The target is an AAA family ATPase from the Terrabacteria group, and the sequence below may be only one domain of it. AAA ATPases use the energy of ATP to do mechanical work on other molecules.

Target sequence: MSHGESFFRIAESQFRGNGLYFLDEPEAALSPQRQLALLRKICMCVKNGAQFFIVTHSPILLGIPYAQILSFDEDGIHVTEYEDTDSYLVTSLFINRREYILKQILEDEQSYN

The site combines two surfaces. One is mostly helical, with acidic E83, D84 and D86, greasy L89, V90, L93, I101 and I105, and polar or basic N96, R97, Y100 and Q104. The other is built from strands and loops around Q68, L70, D75, I77, H78 and V79. The binder is an antibody Fv. In the starting design its heavy chain covered the helices, while its light chain lay mainly over the strands and also reached E81 and D84. Residues are numbered sequentially along each chain, not by an antibody scheme.

Starting design: VH: QVQLVQSGAEVKKPGSSVKVSCKASGGNLVDVRTSWVRQAPGQGLEWMGWILVLSSKTNYAQKFQGRVIITADESSNTAYMELNSLKSEDTAVYYCAKLMVKFKALGEDVKLIKSTIWGQGTMVTVSS VL: DIVLTQTPLSLPVSLGDQASISCRSSQSTLDILGINPLHWYLQKPGQSPKLLIYKASKRYSGVPDRFSGSGSGTDFTLKISRVEAEDLGVYFCSQKQENHRYTFGAGTKLELK

The predicted pose of the binder on its target:
């Protein structure tokens, strides 16, 4: 089981028969712009009473406002904040510190067995 | 080995402000989040707030909202806590704690390693 | 905010004794998984606090197995099976609330008789 795999559930103040949706990596094959469009559509549905359970690695979809995020790791299941998810940390650090991160992971020859 | 060094002790008068710095040095760790906690003499710990370094997003404890300002300078690995309108009950040791991370290649995998490191503390005395 | 009440505030012991420290939360902050993110720290004189136990019962890296944490809901306990000289100091419980808000107990001083 890899670190930081995340599964989350969107809480809504009012739940209706508009449906309960389960999405399994819905970001697959979507550009970042398309993932933002999906996020917008989910948020609009939630405002109308829908509830979503989403399994995702996307730092965009994990950023859905008011979502509760569950992380799965070797210690079990735990609630986490967006900014503590591995998807957020890895992505933001790589974007902002790319050369530093590449140096760390490519120059560690002992890990290359 | 990463170490956090805080600015030196300060003596302040009521009504003034203090700004405490917290700098990370050494090691191959990236600074992600800085939290500030204080401890009045003979008292327990009191969480004040934090800053997310890359986004500058902050969150402050309700007790300090409006009086505390937490900032960070990413280029120098330094975070700051400024407390305004000081009162005698603000006399305390002020600690920073940083969440820092690094990446390590481990076989065919890459792991994110997280560490929380505390500073040595900064005594701030507020007296007339 | 949630208030954490520790008892006792002072715990005189002899080396080799068992020690038990209680932390009570003013209200349950169980996450949706029924887990309180309650932590225990030790602060030795002149030092910053060090994490001992996280998520109520999990020992932090390098912490001896004579330390154990237990409890759920509002009542939590830290136990030391055989107190050693290096264990003397002040013990704090801490609880993470929603939005990364934290509270701490007032501390329990573990000291020689």
């Amino acid at each position: 089981m890899s670190h930081g795999e995340s599964f989350f559930r969107i809480a809504e103040s009012q739940f209706r028969g508009n449906g309960l949706y389960f999405l399994d990596e819905p970001e697959a094959a979507l550009s970042p712009q398309r993932q933002l469009a999906l996020l917008r559509k989910i948020c609009m549905c939630v405002k109308n009473g829908a509830q979503f359970f989403i399994v995702t690695h996307s730092p965009i979809l994990l950023g859905i406002p008011y979502a509760q995020i569950l992380s799965f790791d070797e210690d079990g299941i735990h609630v986490t904040e967006y900014e503590d998810t591995d998807s957020y940390l890895v992505t933001s650090l790589f974007i902002n510190r790319r050369e530093y991160i590449l140096k760390q992971i490519l120059e560690d020859e002992q890990s290359y067995n | 080995q990463v170490q956090l060094v805080q600015s030196g002790a300060e003596v302040k008068k009521p009504g003034s402000s203090v700004k405490v710095s917290c700098k990370a040095s050494g090691g191959n760790l990236v600074d992600v989040r800085t939290s500030w906690v204080r401890q009045a003499p003979g008292q327990g710990l009191e969480w004040m707030g934090w800053i997310l370094v890359l986004s500058s997003k902050t969150n402050y404890a309700q007790k300090f909202q409006g009086r505390v300002i937490i900032t960070a300078d990413e280029s120098s690995n330094t975070a700051y806590m400024e407390l305004n309108s000081l009162k005698s009950e603000d006399t305390a040791v002020y600690y920073c704690a940083k969440l820092m991370v690094k990446f390590k290649a481990l076989g065919e995998d890459v792991k994110l390693i997280k560490s929380t490191i505390w500073g040595q503390g900064t005594m701030v005395t507020v007296s007339s | 905010d949630i208030v954490l009440t520790q008892t006792p505030l002072s715990l005189p012991v002899s080396l080799g004794d068992q020690a038990s420290i209680s932390c009570r939360s003013s209200q349950s902050t169980l996450d949706i998984l029924g887990i309180n993110p309650l932590h225990w720290y030790l602060q030795k004189p002149g030092q910053s606090p060090k994490l001992l136990i996280y998520k109520a019962s999990k020992r932090y890296s390098g912490v001896p197995d004579r330390f154990s944490g237990s409890g759920s809901g509002t009542d939590f306990t830290l136990k030391i099976s055989r107190v050693e000289a290096e264990d003397l100091g002040v013990y704090f419980c801490s609880q993470k609330q929603e939005n990364h808000r934290y509270t701490f107990g007032a501390g329990t001083k573990l000291e020689l008789k």

All structures and binding outcomes here were computed; none was measured. Each variant was compared with the working design, meaning the best so far, and replaced it only if it came out ahead.

The first variant carried the heavy-chain replacements L29S and L54R and the light-chain replacement I35A. It came out behind in the prediction, so the starting design remained the working design. Heavy-chain L54, in CDR-H2, had rested against the target's S92 and L93. R54 lay against N96 instead, close to the target's R97, and two positive charges so near each other probably did not help. S29 in CDR-H1 stayed at the edge of Y100, and A35 in CDR-L1 made only slight contact. The whole pose also moved, and light-chain D31, I32 and L33 lost contacts with V79, Q68 and L70, so the fault cannot be pinned on one replacement.

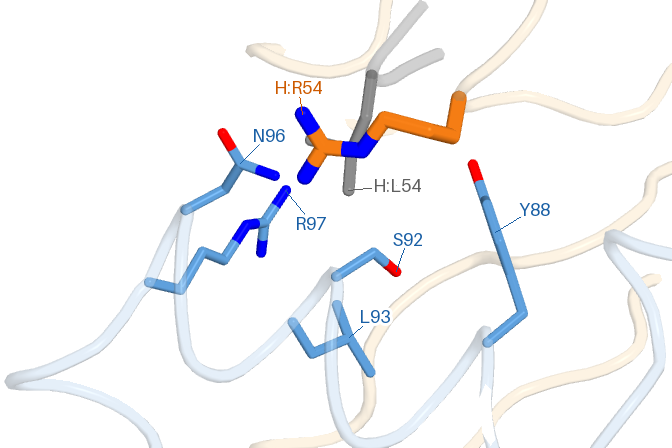
Heavy-chain L54R near the target's Y88, S92, L93, N96 and R97, with the old side chain in gray, the new one in orange and the target in blue. Here and below, any dashes link polar atoms that lie close in one sampled model; only those that persist from model to model count as bonds in the text.

Next came heavy-chain K102Y with light-chain N99D and H100R. Together they were predicted to be neutral, and the working design was kept. Light-chain H100, in CDR-L3, had touched the target's E81 and D84; R100 kept E81 and formed a salt bridge with E83. D99 beside it had only a marginal contact with E81, as N99 had, and heavy-chain Y102 stayed on the fringe of Q104. The new salt bridge may have been offset by placing the acidic D99 near the acidic E81.

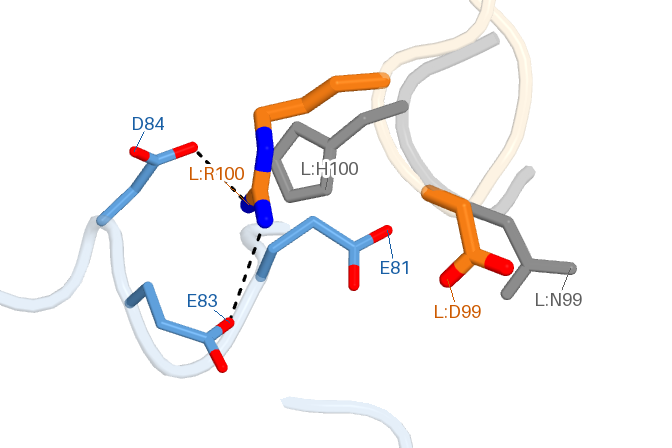
Light-chain H100R and N99D beside the target's E81, E83 and D84.

Another variant combined the heavy-chain replacements N28F, V32P and L112H. It was predicted to be deleterious and was not carried forward. N28, in CDR-H1, had used its backbone to hydrogen-bond with the target's Y100 and Q104; F28 gave that up and lay against R97 and Y100. P32 still touched L89. In CDR-H3, H112 gained a hydrogen bond to D86 but left L89, a poor exchange, perhaps, because histidine is more polar than leucine and L89 is greasy. Heavy-chain K114 also lost its hydrogen bond to the backbone of D84. The three effects cannot be separated.

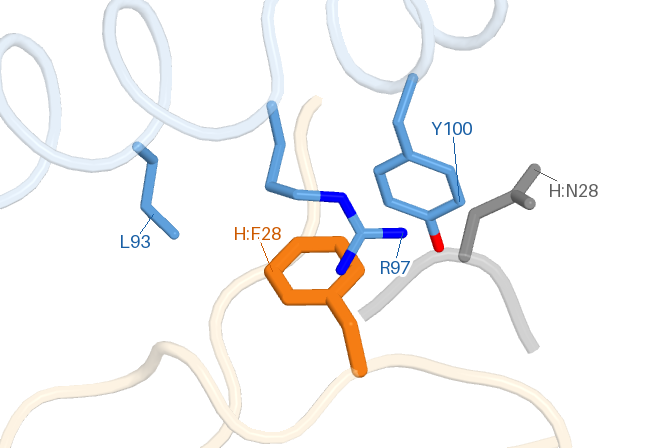
Heavy-chain N28F near the target's L93, R97 and Y100, with the old binder laid onto the new pose.

The following variant joined heavy-chain F103A to light-chain D31R and Y54F. Predicted affinity fell sharply, and the working design stood. F103, in CDR-H3, had filled a greasy patch formed by the target's V90, L93 and I101, with a backbone hydrogen bond to Q104. D31 had touched V79, and the framework residue Y54 had hydrogen-bonded to D75. The model of the variant was too uncertain to show what replaced these contacts. Alanine offers far less greasy surface than phenylalanine, which may account for part of the fall, but the other two replacements could have contributed.

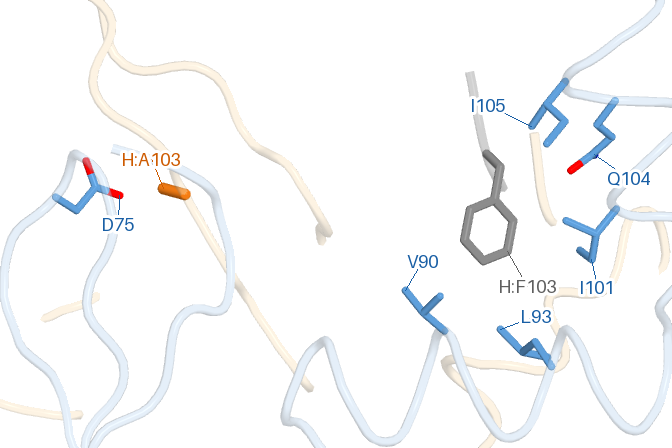
Heavy-chain F103A near the target's D75, V90, L93, I101, Q104 and I105, with the variant laid onto the earlier design's pose.

In the next variant, N28A, L52T and K104N were all made in the heavy chain. This too was predicted to be strongly damaging, and nothing was carried forward. N28 had its backbone hydrogen bonds to Y100 and Q104, L52 in CDR-H2 had leaned on the target's E83, and K104 in CDR-H3 had brushed D108. Again no trustworthy arrangement emerged, so the contacts do not explain the size of the fall or show which replacement caused it.

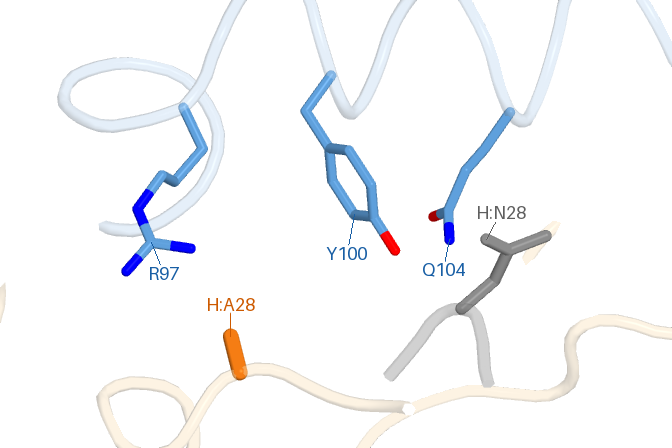
Heavy-chain N28A near the target's R97, Y100 and Q104, with the variant laid onto the earlier design's pose.

Three more heavy-chain replacements followed: R33G, F103Y and G107E. The variant came out behind, leaving the working design unchanged. R33, in CDR-H1, had formed a salt bridge with the target's D84, and G33 has no side chain with which to do so. Y103 lost the whole set of contacts that F103 had made, and E107 touched nothing steadily, just like G107. The pose shifted as well. The loss of a charge partner for D84 probably counted against the variant, though the displaced aromatic residue may have mattered as much.

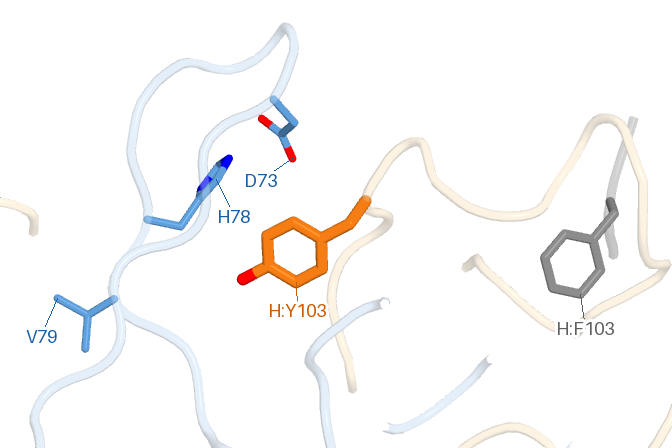
Heavy-chain F103Y with the target's D73, H78 and V79, the old binder laid onto the new pose.

The heavy-chain pair V53P and L99K came next. It was predicted to be beneficial and became the working design. Position 53, in CDR-H2, had no steady contact with the target before or after. L99, in CDR-H3, had only grazed D84, whereas K99 formed a salt bridge with it. A positive charge facing an acidic residue is a plausible source of the gain, although V53P was never tested separately. Some contacts were lost, including the light-chain Y54 hydrogen bond to D75 and the heavy-chain K114 hydrogen bond to the backbone of D84.

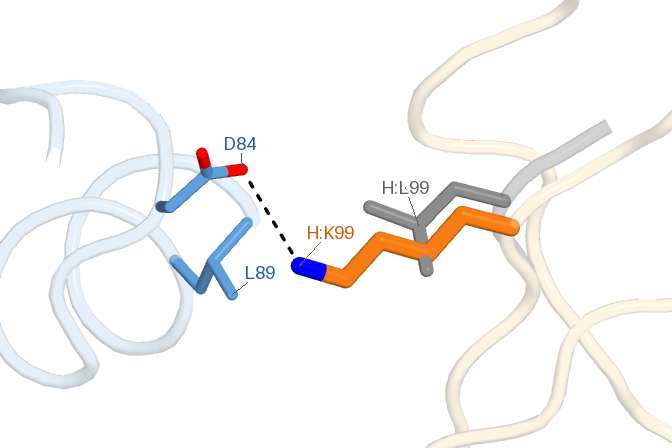
Heavy-chain L99K beside the target's D84 and L89.

On this new background, the heavy chain received V32Q, V101I and A105V. Predicted affinity fell, and the replacements were dropped. V32 had sat against the target's L89 and L93; Q32 hardly met either. In CDR-H3, I101 gained contact with L89 and L93, and V105 with I105. Yet N28 lost its backbone bond to Q104, and V30 lost L93 and Y100. Polar glutamine against two leucines is a likely weakness, one that the extra greasy contacts evidently did not offset.

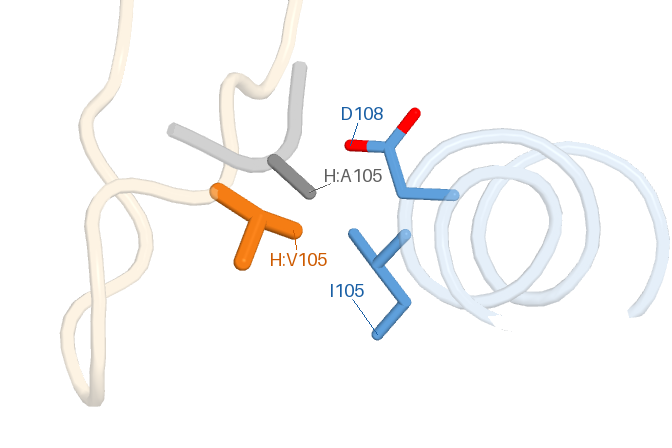
Heavy-chain A105V near the target's I105 and D108.

Heavy-chain N28D was then combined with light-chain L33V and I35N. The variant came out ahead in the prediction and became the working design. D28 kept the backbone hydrogen bond to Y100, though not the one to Q104. V33, in CDR-L1, held every contact L33 had made, with the target's L70, I77, H78 and V79. I35 had merely skirted I77, while N35 hydrogen-bonded to that residue's backbone. This new polar contact may have helped, but the three replacements were not tested apart.

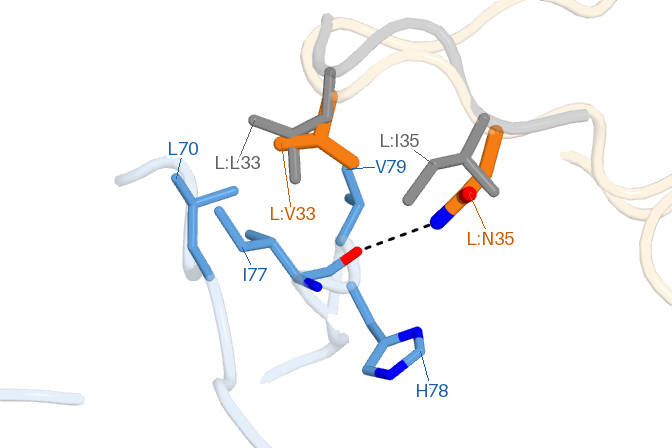
Light-chain L33V and I35N against the target's L70, I77, H78 and V79.

The heavy-chain replacements S55W, K99Q and G107Y were tried together. They made little difference to predicted affinity, so the working design was retained. In CDR-H2, S55 had sat at the edge of the target's Y88, and W55 hydrogen-bonded to it. Q99 gave up the salt bridge with D84 and only grazed it, while Y107 found no steady contact. The gain at Y88 may have balanced the lost charge pair, or neither may have counted for much.

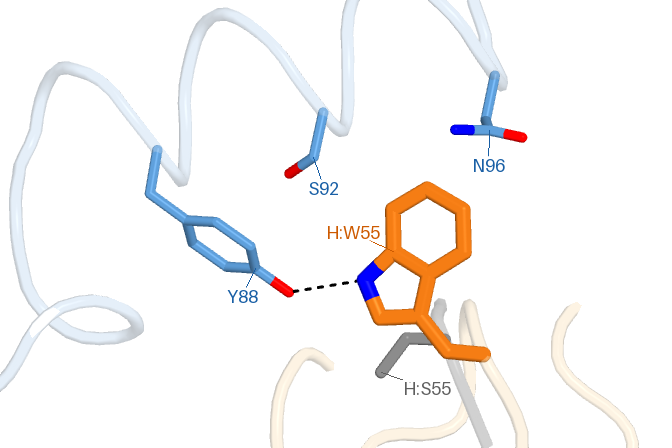
Heavy-chain S55W near the target's Y88, S92 and N96.

Heavy-chain R33Y and L54N made up the next variant. It was predicted to be harmful and was set aside. Y33 lost the salt bridge with D84 and touched nothing steadily, even though light-chain K96 formed a salt bridge with D84 in its place. N54 exchanged L93 for a hydrogen bond and close contact with N96. Uncharged tyrosine cannot pair with D84 as arginine does, which probably cost something, but the share owed to L54N is unknown.

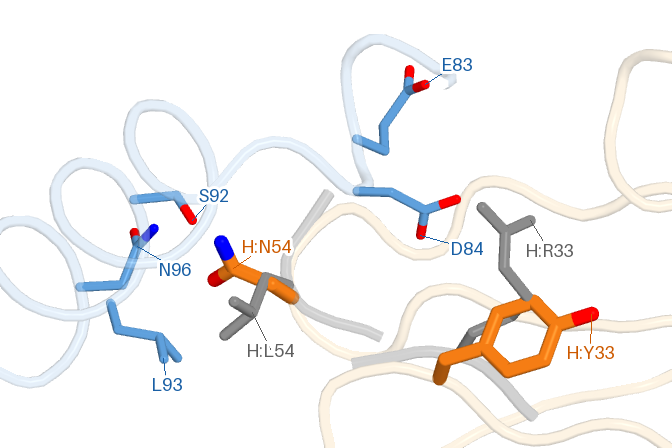
Heavy-chain L54N and R33Y near the target's E83, D84, S92, L93 and N96.

A light-chain variant carried D31S, V33Y and N99F. It came out behind, and the working design did not change. S31 lost D31's contact with V79. Y33 kept L70 and I77 but let go of H78 and V79, and the neighboring I32 lost Q68. F99 preserved the backbone hydrogen bond to E81 and rested against it too. The larger tyrosine probably fitted this surface less well than valine, although D31S may share the blame.

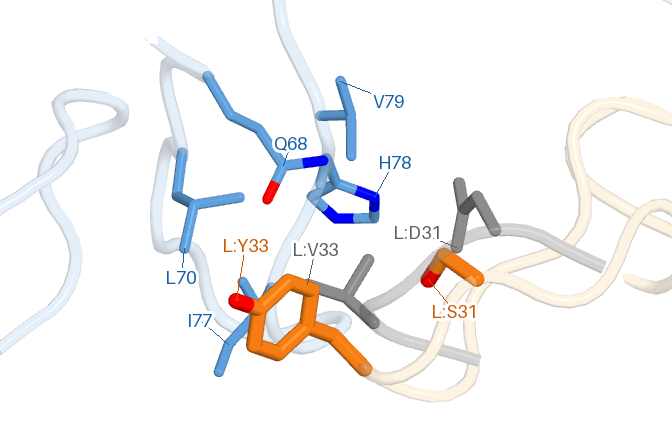
Light-chain V33Y and D31S near the target's Q68, L70, I77, H78 and V79.

Two further light-chain replacements, N35L and Q97H, were paired. The result was predicted to be deleterious, and N35 and Q97 stayed. L35 rested against the target's I77 and H78 but could not keep N35's hydrogen bond to the backbone of I77. H97, in CDR-L3, still only skimmed E81. Losing that hydrogen bond is the likelier cost.

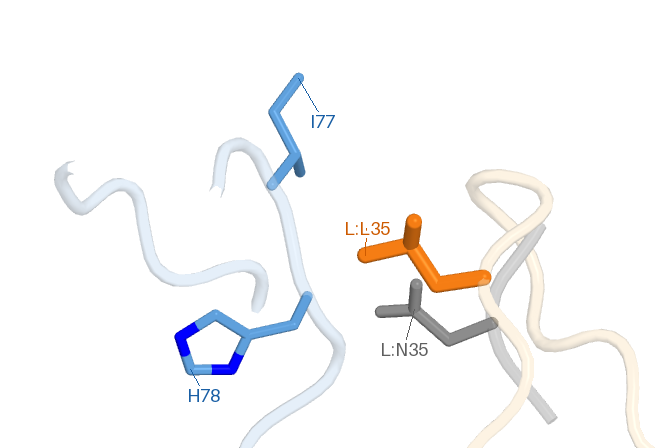
Light-chain N35L beside the target's I77 and H78.

The heavy chain then took L29G, V30A and S55T. Predicted affinity rose, and all three entered the working design. V30, in CDR-H1, had touched L93, R97 and Y100; the smaller A30 kept only Y100. G29 still lay at the margin of Y100, and T55 at that of Y88. With fewer contacts and a better prediction, the contacts do not explain the gain.

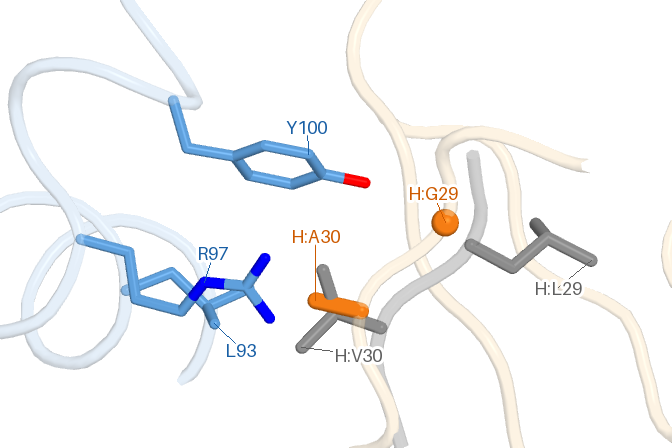
Heavy-chain V30A and L29G near the target's L93, R97 and Y100.

Heavy-chain F103S and L112F were combined with light-chain V33W. This variant fell far behind in the prediction and was rejected. S103 kept the backbone hydrogen bond to Q104 but lost V90, L93 and I101. F112 gained L93 while leaving D86, and W33 lost H78 and V79. A small polar serine is a poor match for the greasy patch, which probably explains part of the drop, with the other two replacements also in play.

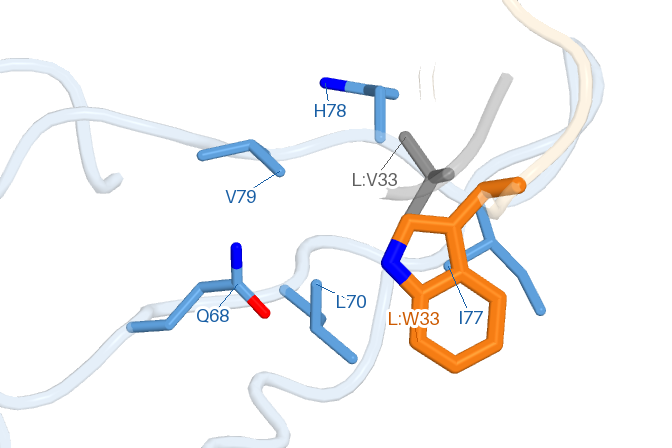
Light-chain V33W against the target's Q68, L70, I77, H78 and V79.

The best design overall therefore carries N28D, L29G, V30A, V53P, S55T and L99K in the heavy chain and L33V and I35N in the light chain. It was predicted to bind far better than the starting design.

Final design: VH: QVQLVQSGAEVKKPGSSVKVSCKASGGDGADVRTSWVRQAPGQGLEWMGWILPLTSKTNYAQKFQGRVIITADESSNTAYMELNSLKSEDTAVYYCAKKMVKFKALGEDVKLIKSTIWGQGTMVTVSS VL: DIVLTQTPLSLPVSLGDQASISCRSSQSTLDIVGNNPLHWYLQKPGQSPKLLIYKASKRYSGVPDRFSGSGSGTDFTLKISRVEAEDLGVYFCSQKQENHRYTFGAGTKLELK

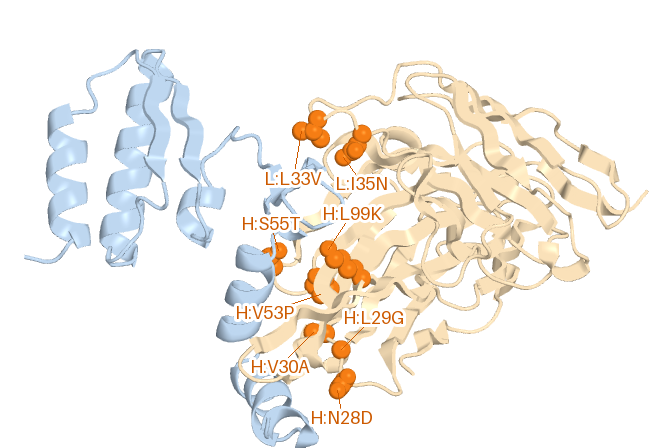
The whole final complex, with the target in pale blue, the binder in pale orange and the side chains that differ from the start as orange spheres.

For this target, the predictions favor a large, greasy aromatic at heavy-chain 103, set against V90, L93 and I101: alanine, serine and even tyrosine all appeared in losing variants. They favor arginine at heavy-chain 33 to pair with D84, and leucine at heavy-chain 54 over arginine or asparagine. Valine at heavy-chain 32 and leucine at 112 suit the greasy helix face around L89. Lysine at heavy-chain 99 looks useful near D84, but less surely, since glutamine appeared in a neutral variant. In CDR-H1, aspartate at 28 and small residues at 29 and 30 came with gains, for reasons that remain open. On the light chain, the predictions favor valine at 33 over bulky aromatics, asparagine at 35 to reach the backbone of I77, and aspartate at 31. What to avoid is polar side chains against the greasy helix face, extra positive charge near R97 and the loss of partners for D84. Most of these replacements were tested in groups, so each preference is a lead to test singly.